Substitutions in an antibody Fv against a zinc finger CHCC-type domain-containing protein

Target, zinc finger CHCC-type domain-containing protein from Hyphomicrobiales: MAENQTPHFQNTDGHSEIEIPVKKFKCIGAYPPHDHPHIFLDMGKNKNIVCPYCSTKFTLNETLSARETIPTNCVVEQ
Starting antibody Fv, heavy chain (HC) and light chain (LC), each numbered sequentially: VH: EVKLVESGGGLVQPGGSLSLSCAASGFSDDYDHFTWVRQPPGKALEWLALILSKNYGETTEYSASVKGRFTISRDNSQSILYLQMNALRAEDSATYYCTRVDVQDGNMDYWGQGTTLTVSS VL: DIQMTQSPASLSVSVGETVTITCRATKNVNDRLAWYQQKQGRSPQLLVYAASNLFDGVPSRFSGSGSGTQFSLRINSLQSEDFGNYYCQHIRIMFGTFGGGTKLEIK

A model of the two together, with the target as the first chain:
Amino acid sequence: MAENQTPHFQNTDGHSEIEIPVKKFKCIGAYPPHDHPHIFLDMGKNKNIVCPYCSTKFTLNETLSARETIPTNCVVEQ
Amino acid sequence: EVKLVESGGGLVQPGGSLSLSCAASGFSDDYDHFTWVRQPPGKALEWLALILSKNYGETTEYSASVKGRFTISRDNSQSILYLQMNALRAEDSATYYCTRVDVQDGNMDYWGQGTTLTVSS
Amino acid sequence: DIQMTQSPASLSVSVGETVTITCRATKNVNDRLAWYQQKQGRSPQLLVYAASNLFDGVPSRFSGSGSGTQFSLRINSLQSEDFGNYYCQHIRIMFGTFGGGTKLEIK
């Protein structure tokens, strides 16, 4: 069976806002070893949420494919 | 009509355990974060623990002074916060406050009146 | 991780004077610093957030300044009701440590 994995996003480059295709995800901050605690975030009824560790604003963009972000390359592969 | 009311303080012997409660009426399960802060008699404020809202996964954080001994939790169905305190020491004697953390600025803008714990043999 | 050093530990001043209380962080906290006032027998109350913004209902004789690692709270034209304890706190990640406090006594 394929595992259902919550998507993880990173902000090593320090963007103020990242557009993502999902409402439920984890933010890791920067890549290890500079990551913050990996936190589950759920936008709920809203279209954005701010990470309390790194202050990154994540905004829903439903036109993105599952591995797309704006800016690009903010998905954590694995 | 938001209100924070702490309870459960009392006298405990060293090595004992006690659970504090905080009734958090008028707050949101989805968006409101809460902390515990203590103040020994005549001494400074000390932050102890944080629990984030449901939309933030109810993530917890602890100060080094209590990590491993204290556990913060929330019962969203009853709007009650808890602080489970184990392995109590004399230096844990203090007034304990629960507070709401403002999601935008991270400041502690609502405070309860406090409940007092004394650890003495 | 981030510690706050607050000075002076106490002040004894007259009504009408101007006082400045300082707070230093061991690491950069940007502007994410709050000031609290605690009157005897009461819970703390928020005075200043984000280093320089007065919380609602706080008299304009209070002002906060600073950024990075160095911060000040100034009270102009001190009033008798201003005595008590003052605490700074860094709040960079929705939580943080308090300074050791400053006891303000009125002569």

All structures and binding outcomes reported here are computational predictions, not measurements.

1. Following G to A at position 57 of HC and R to H at position 92 of LC, the target is predicted to be bound about as well as by the starting design, which remains the reference. HC G57, in CDR-H2, only grazes target F40, whereas A57 packs against it. LC R92, in CDR-L3, has no lasting contact with the target, and H92 makes only light contact with target P52, Y53 and S55. HC L52 also gains packing on target P52. The added contacts are small and nonpolar or marginal, which may be why the predicted effect is neutral.

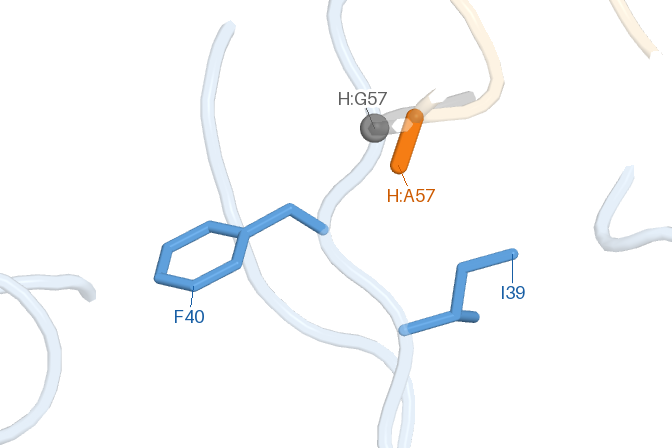
Close-up of HC G to A at position 57, with the old side chain in gray, the new one in orange and target residues I39 and F40 in blue. Each close-up shows one of several predicted models, with close polar atoms joined by dashes; the description keeps to bonds found in a majority of the models.

2. For the mutant combining G to L at position 57 of HC with R to F at position 92 of LC, the predicted call is strongly reduced binding, and the reference stands. The same two positions are involved: HC G57 beside target F40, and LC R92 without a stable partner. The model gives no reliable placement for L57 or F92, so the contacts cannot show which substitution is responsible. Both new side chains are large and nonpolar, and one or both may fit poorly here.

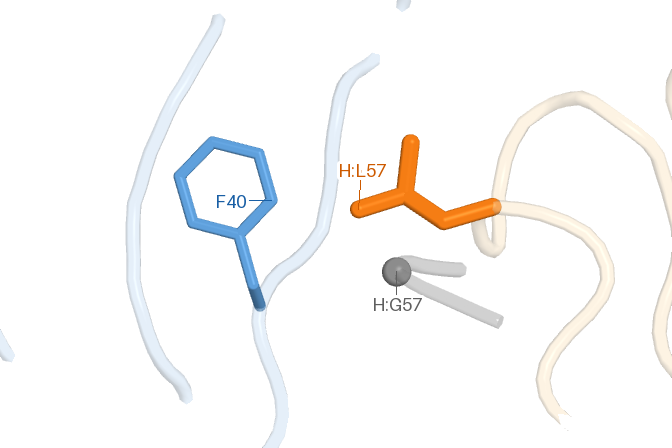
Close-up of HC G to L at position 57, with target residue F40.

3. I to W at position 93 of LC, compared with the reference, is predicted to reduce affinity for the target, so it is not kept. I93 lies in CDR-L3 and packs on target P52 and Y53. W93 is not placed with confidence, and that packing can no longer be relied on. As this is the only substitution, the loss belongs to it; the much larger tryptophan ring system probably does not fit the space that isoleucine fills.

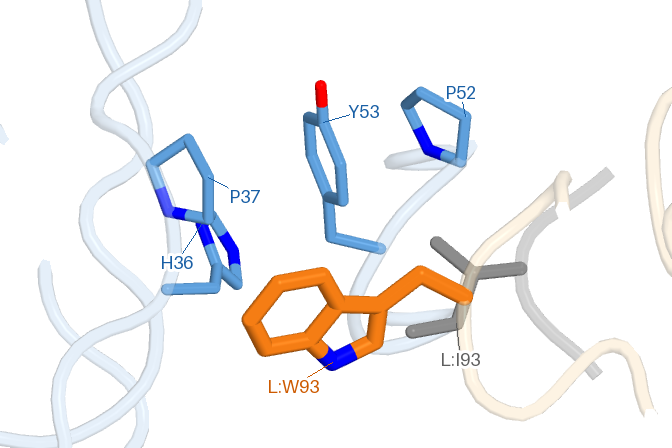
Close-up of LC I to W at position 93, with target residues H36, P37, P52 and Y53.

4. Adding V to I at position 29 of LC should make binding tighter, according to the prediction, and this mutant becomes the reference. Position 29 is in CDR-L1 and has no stable contact with the target either before or after the substitution. The contacts therefore do not explain the gain. An indirect effect through the packing of the loop is possible but is not shown.

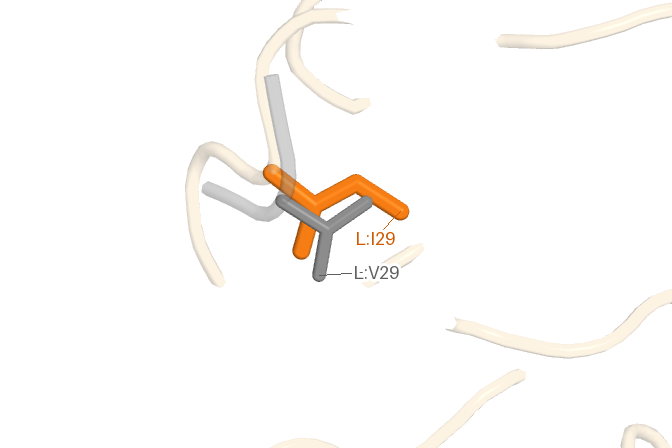
Close-up of LC V to I at position 29, with the old binder laid onto the new pose; no target residue is close enough to be drawn.

5. It seems that the mutant with L to F at position 52, Y to D at position 56 and G to K at position 57, all in CDR-H2 of HC, binds the target far less strongly than the reference in the prediction, and it is set aside. In the reference, Y56 packs on target L41, I49 and P52, while L52 touches I39 and P52 lightly and G57 grazes F40. None of the three new side chains has a trustworthy position. A charged aspartate is a poor chemical match for the nonpolar residues around Y56, which may contribute, but the three effects cannot be separated.

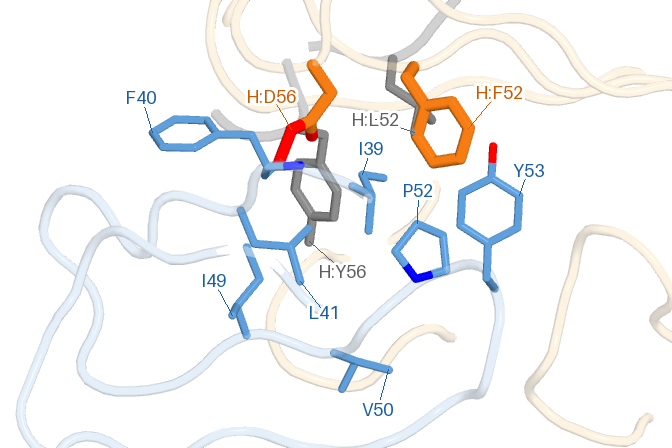
Close-up of HC Y to D at position 56 and L to F at position 52, with target residues I39, F40, L41, I49, V50, P52 and Y53.

6. With Y to W at position 56 and G to V at position 57 of HC, the binder is predicted to bind the target much less tightly, and the reference is unchanged. Y56 again starts from its packing on target L41, I49 and P52, and G57 from its slight touch on F40. The model settles on no dependable pose for W56 or V57. Tryptophan keeps the aromatic character of tyrosine but is bulkier, so size may be the difficulty, although V57 could equally be at fault.

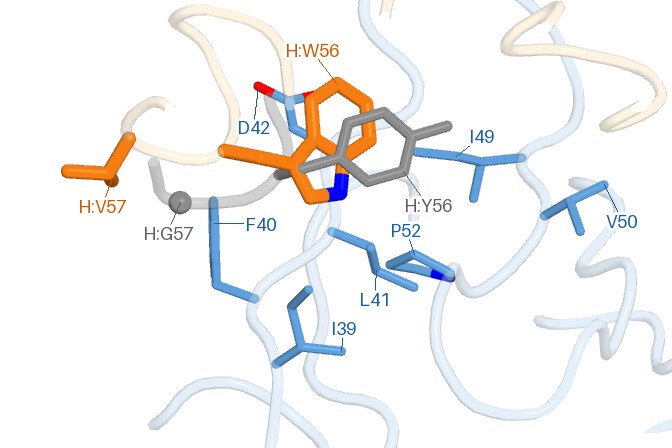
Close-up of HC Y to W at position 56 and G to V at position 57, with target residues I39, F40, L41, D42, I49, V50 and P52.

7. Following Y to S at position 56, G to E at position 57 and V to M at position 103, all in HC, the target is predicted to be bound better than by the reference, and this mutant replaces it. The S56 side chain hydrogen-bonds to the backbone of target F40 in place of the tyrosine packing, and E57 packs on F40. In CDR-H3, V103 has no lasting contact, whereas M103 packs on target I49 and P52 and pairs backbone to backbone with V50. The pose shifts: HC Y31 now packs on D42 and G44, and HC L52 on I39, while HC N55 loses its backbone pairing with D42 and LC I93 its packing on P52. The longer nonpolar side chain of M103 plausibly helps, but the gain belongs to the combination.

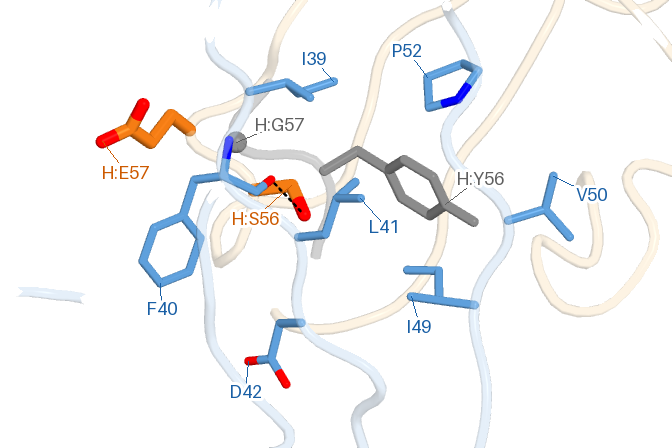
Close-up of HC Y to S at position 56 and G to E at position 57, with target residues I39, F40, L41, D42, I49, V50 and P52.

8. For T to D at position 59 and D to G at position 105 of HC, the predicted call is strongly reduced binding, and the reference is retained. T59, in CDR-H2, touches target I39 and Y53 only lightly. D105, in CDR-H3, forms a salt bridge with target K57. Neither replacement is confidently placed. Glycine has no charge to offer K57, so loss of the salt bridge is a likely contributor, though D59 may also do harm.

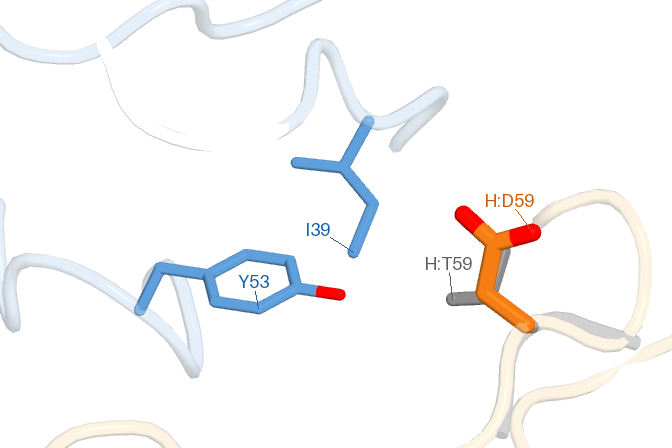
Close-up of HC T to D at position 59, with the mutant laid onto the earlier design's pose and target residues I39 and Y53.

9. S to M at position 56 and M to L at position 108 of HC, compared with the reference, are predicted to enhance affinity for the target, and the pair is carried forward. S56 gives up its hydrogen bond to the backbone of F40, and M56 packs instead on target L41, D42 and I49. Position 108, in CDR-H3, has no stable contact in either form. HC Y31 loses its packing on D42, and HC L52 its packing on I39. A nonpolar, flexible side chain suits L41 and I49, which may outweigh these losses, but the share due to L108 is unknown.

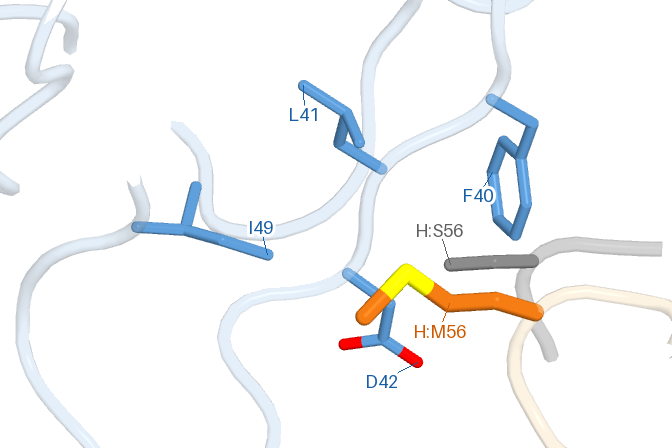
Close-up of HC S to M at position 56, with target residues F40, L41, D42 and I49.

10. Adding I to A at position 91 of LC should make binding no different, by prediction, and the reference stays as it is. I91, in CDR-L3, packs on target V50 and S55, and the shorter A91 reaches neither. LC R32 gains packing on V50 but loses its side-chain hydrogen bond to the backbone of S16, and HC N55 loses a hydrogen bond to D42. The new R32 packing may partly compensate for the missing isoleucine.

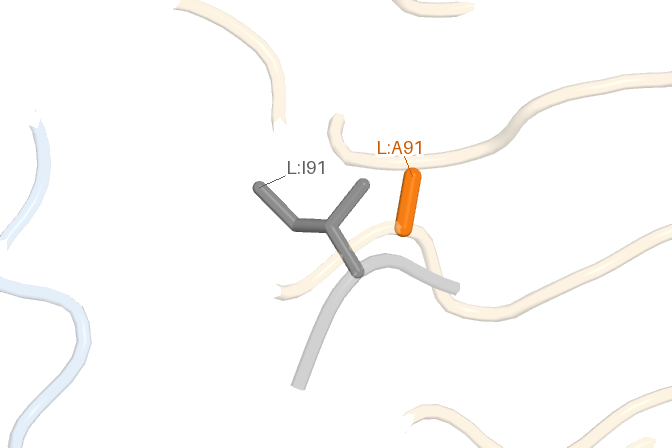
Close-up of LC I to A at position 91, with the old binder laid onto the new pose; no target residue is close enough to be drawn.

11. It seems that the mutant with E to G at position 57, M to Q at position 103 and Q to E at position 104 of HC binds the target far less strongly than the reference in the prediction, and it is dropped. G57 loses the packing on target F40. Q103 keeps its packing on I49 and its backbone pairing with V50, and its side chain hydrogen-bonds to the backbone of D42, but its packing on P52 is gone. E104 preserves the hydrogen bond to N46 and the packing on N46 and N48. HC L52 gains packing on P52, while HC E61 loses both its hydrogen bond to Y53 and its packing there. The lost contacts point in the right direction, but they do not assign the drop to any one substitution.

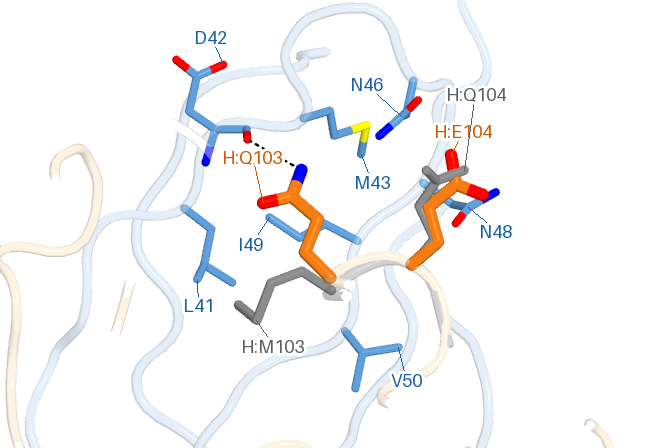
Close-up of HC M to Q at position 103 and Q to E at position 104, with target residues L41, D42, M43, N46, N48, I49 and V50.

12. With N to Y at position 30 and R to Y at position 32 of LC, both in CDR-L1, the binder is predicted to bind the target more tightly, and this mutant becomes the reference. N30 packs on target S16, and Y30 has no stable contact. The R32 side chain hydrogen-bonds to the backbone of S16 and S55 and packs on S55, whereas Y32 only brushes S16. Elsewhere, the side chain of LC R92 now hydrogen-bonds to the backbone of S16 and packs on V50, and the backbone of HC Q104 hydrogen-bonds to K57; HC N55 loses its hydrogen bond to D42. The benefit may therefore be indirect, with R92 taking over part of the role of R32.

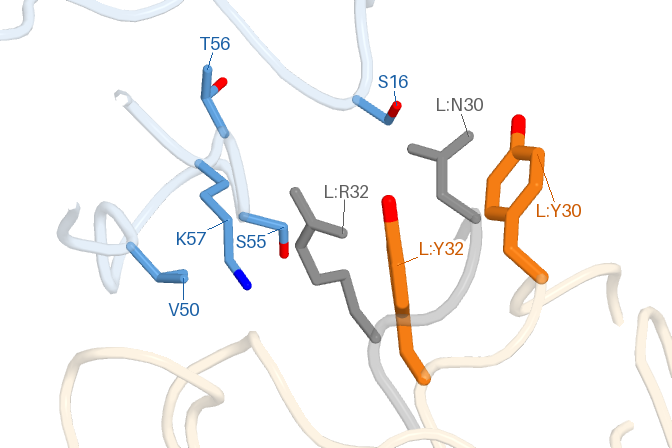
Close-up of LC R to Y at position 32 and N to Y at position 30, with target residues S16, V50, S55, T56 and K57.

13. Following M to Q at position 103 of HC and M to F at position 94 of LC, the target is predicted to be bound much worse than by the reference, which is kept. HC M103 packs on target I49 and P52 and pairs with the V50 backbone. LC M94, in CDR-L3, packs on P52 and Y53 and pairs backbone to backbone with P52. Neither new side chain is reliably positioned. Polar glutamine is a weaker match for I49 and P52, but the part played by F94 remains open.

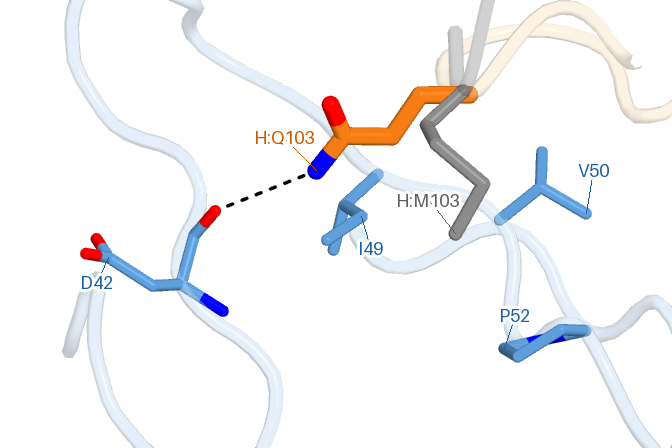
Close-up of HC M to Q at position 103, with target residues D42, I49, V50 and P52.

14. For M to W at position 103 of HC, the predicted call is strongly reduced binding, and the reference holds. The starting contacts are again the packing on target I49 and P52 and the backbone pairing with V50, and W103 has no confident placement. Here the substitution stands alone, so the loss is its own. Tryptophan is nonpolar like methionine but larger and more rigid, which suggests a limit on size or shape.

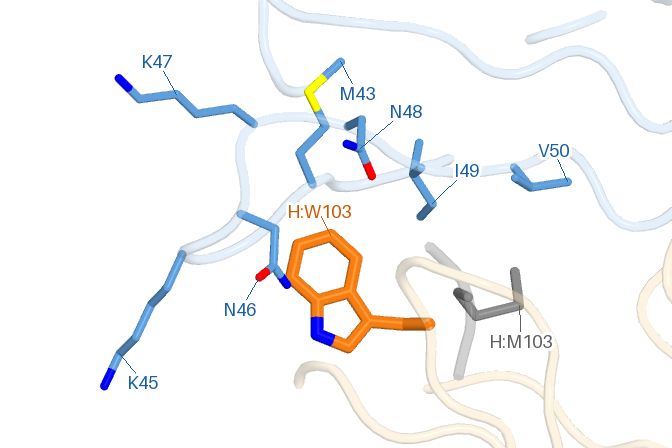
Close-up of HC M to W at position 103, with the mutant laid onto the earlier design's pose and target residues M43, K45, N46, K47, N48, I49 and V50.

15. M to T at position 94 of LC, compared with the reference, is predicted to reduce affinity for the target, and it is not adopted. M94 packs on target P52 and Y53 and pairs with P52 through the backbone. T94 keeps only a side-chain hydrogen bond to the backbone of P52. The shorter, more polar threonine probably cannot replace the nonpolar contact.

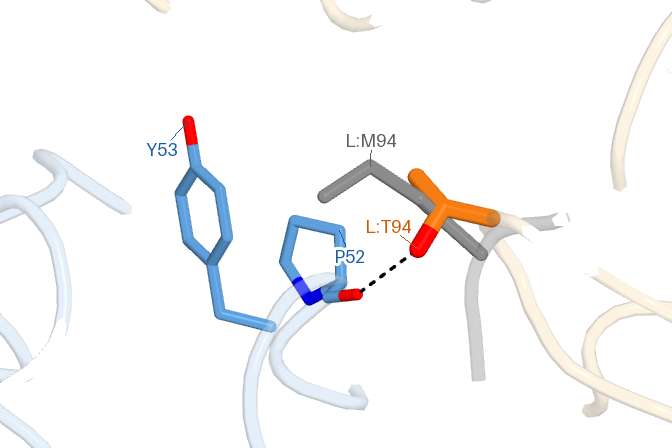
Close-up of LC M to T at position 94, with target residues P52 and Y53.

The best design overall is the mutant from paragraph 12, predicted to bind far better than the starting design.

Final antibody Fv: VH: EVKLVESGGGLVQPGGSLSLSCAASGFSDDYDHFTWVRQPPGKALEWLALILSKNMEETTEYSASVKGRFTISRDNSQSILYLQMNALRAEDSATYYCTRVDMQDGNLDYWGQGTTLTVSS VL: DIQMTQSPASLSVSVGETVTITCRATKNIYDYLAWYQQKQGRSPQLLVYAASNLFDGVPSRFSGSGSGTQFSLRINSLQSEDFGNYYCQHIRIMFGTFGGGTKLEIK

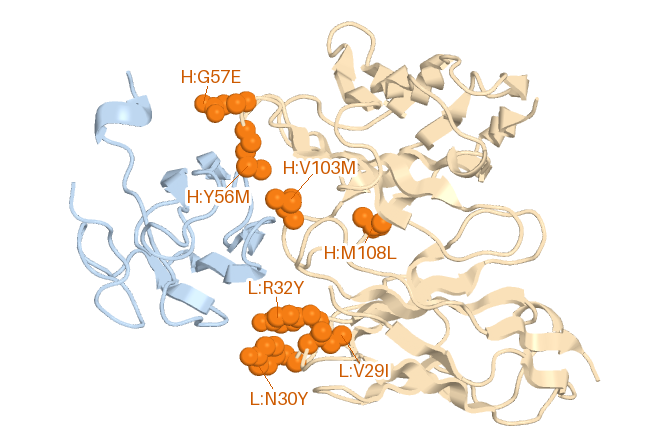
The whole final complex, with the target in pale blue, the binder in pale orange and the side chains that differ from the start as orange spheres.

The predictions favor a binder that covers the target's nonpolar strand residues with side chains of moderate size and meets its polar edge with matched partners. At HC 56, methionine serves L41 and I49; aspartate and tryptophan appear only in failed combinations. At HC 103, methionine suits I49 and P52; tryptophan is harmful on its own, and glutamine occurs in two poor combinations. At HC 57, glutamate packs on F40 in the final design and alanine is tolerated early on, while leucine, valine and lysine are doubtful because each is tested only alongside other changes. HC D105 is worth keeping for its salt bridge with K57, as are HC Q104 for N46 and N48 and HC E61 for Y53, although none of the three is tested alone. On LC, methionine at 94 is preferred over threonine for P52 and Y53, and isoleucine at 93 over tryptophan. LC R92 contacts S16, V50 and S55 in the final design, despite the like charge of nearby K57. Tyrosines at LC 30 and 32 are favored as a pair, for reasons the direct contacts do not settle. The main things to avoid are oversized rings at HC 103 and LC 93, and the loss of nonpolar packing at LC 94.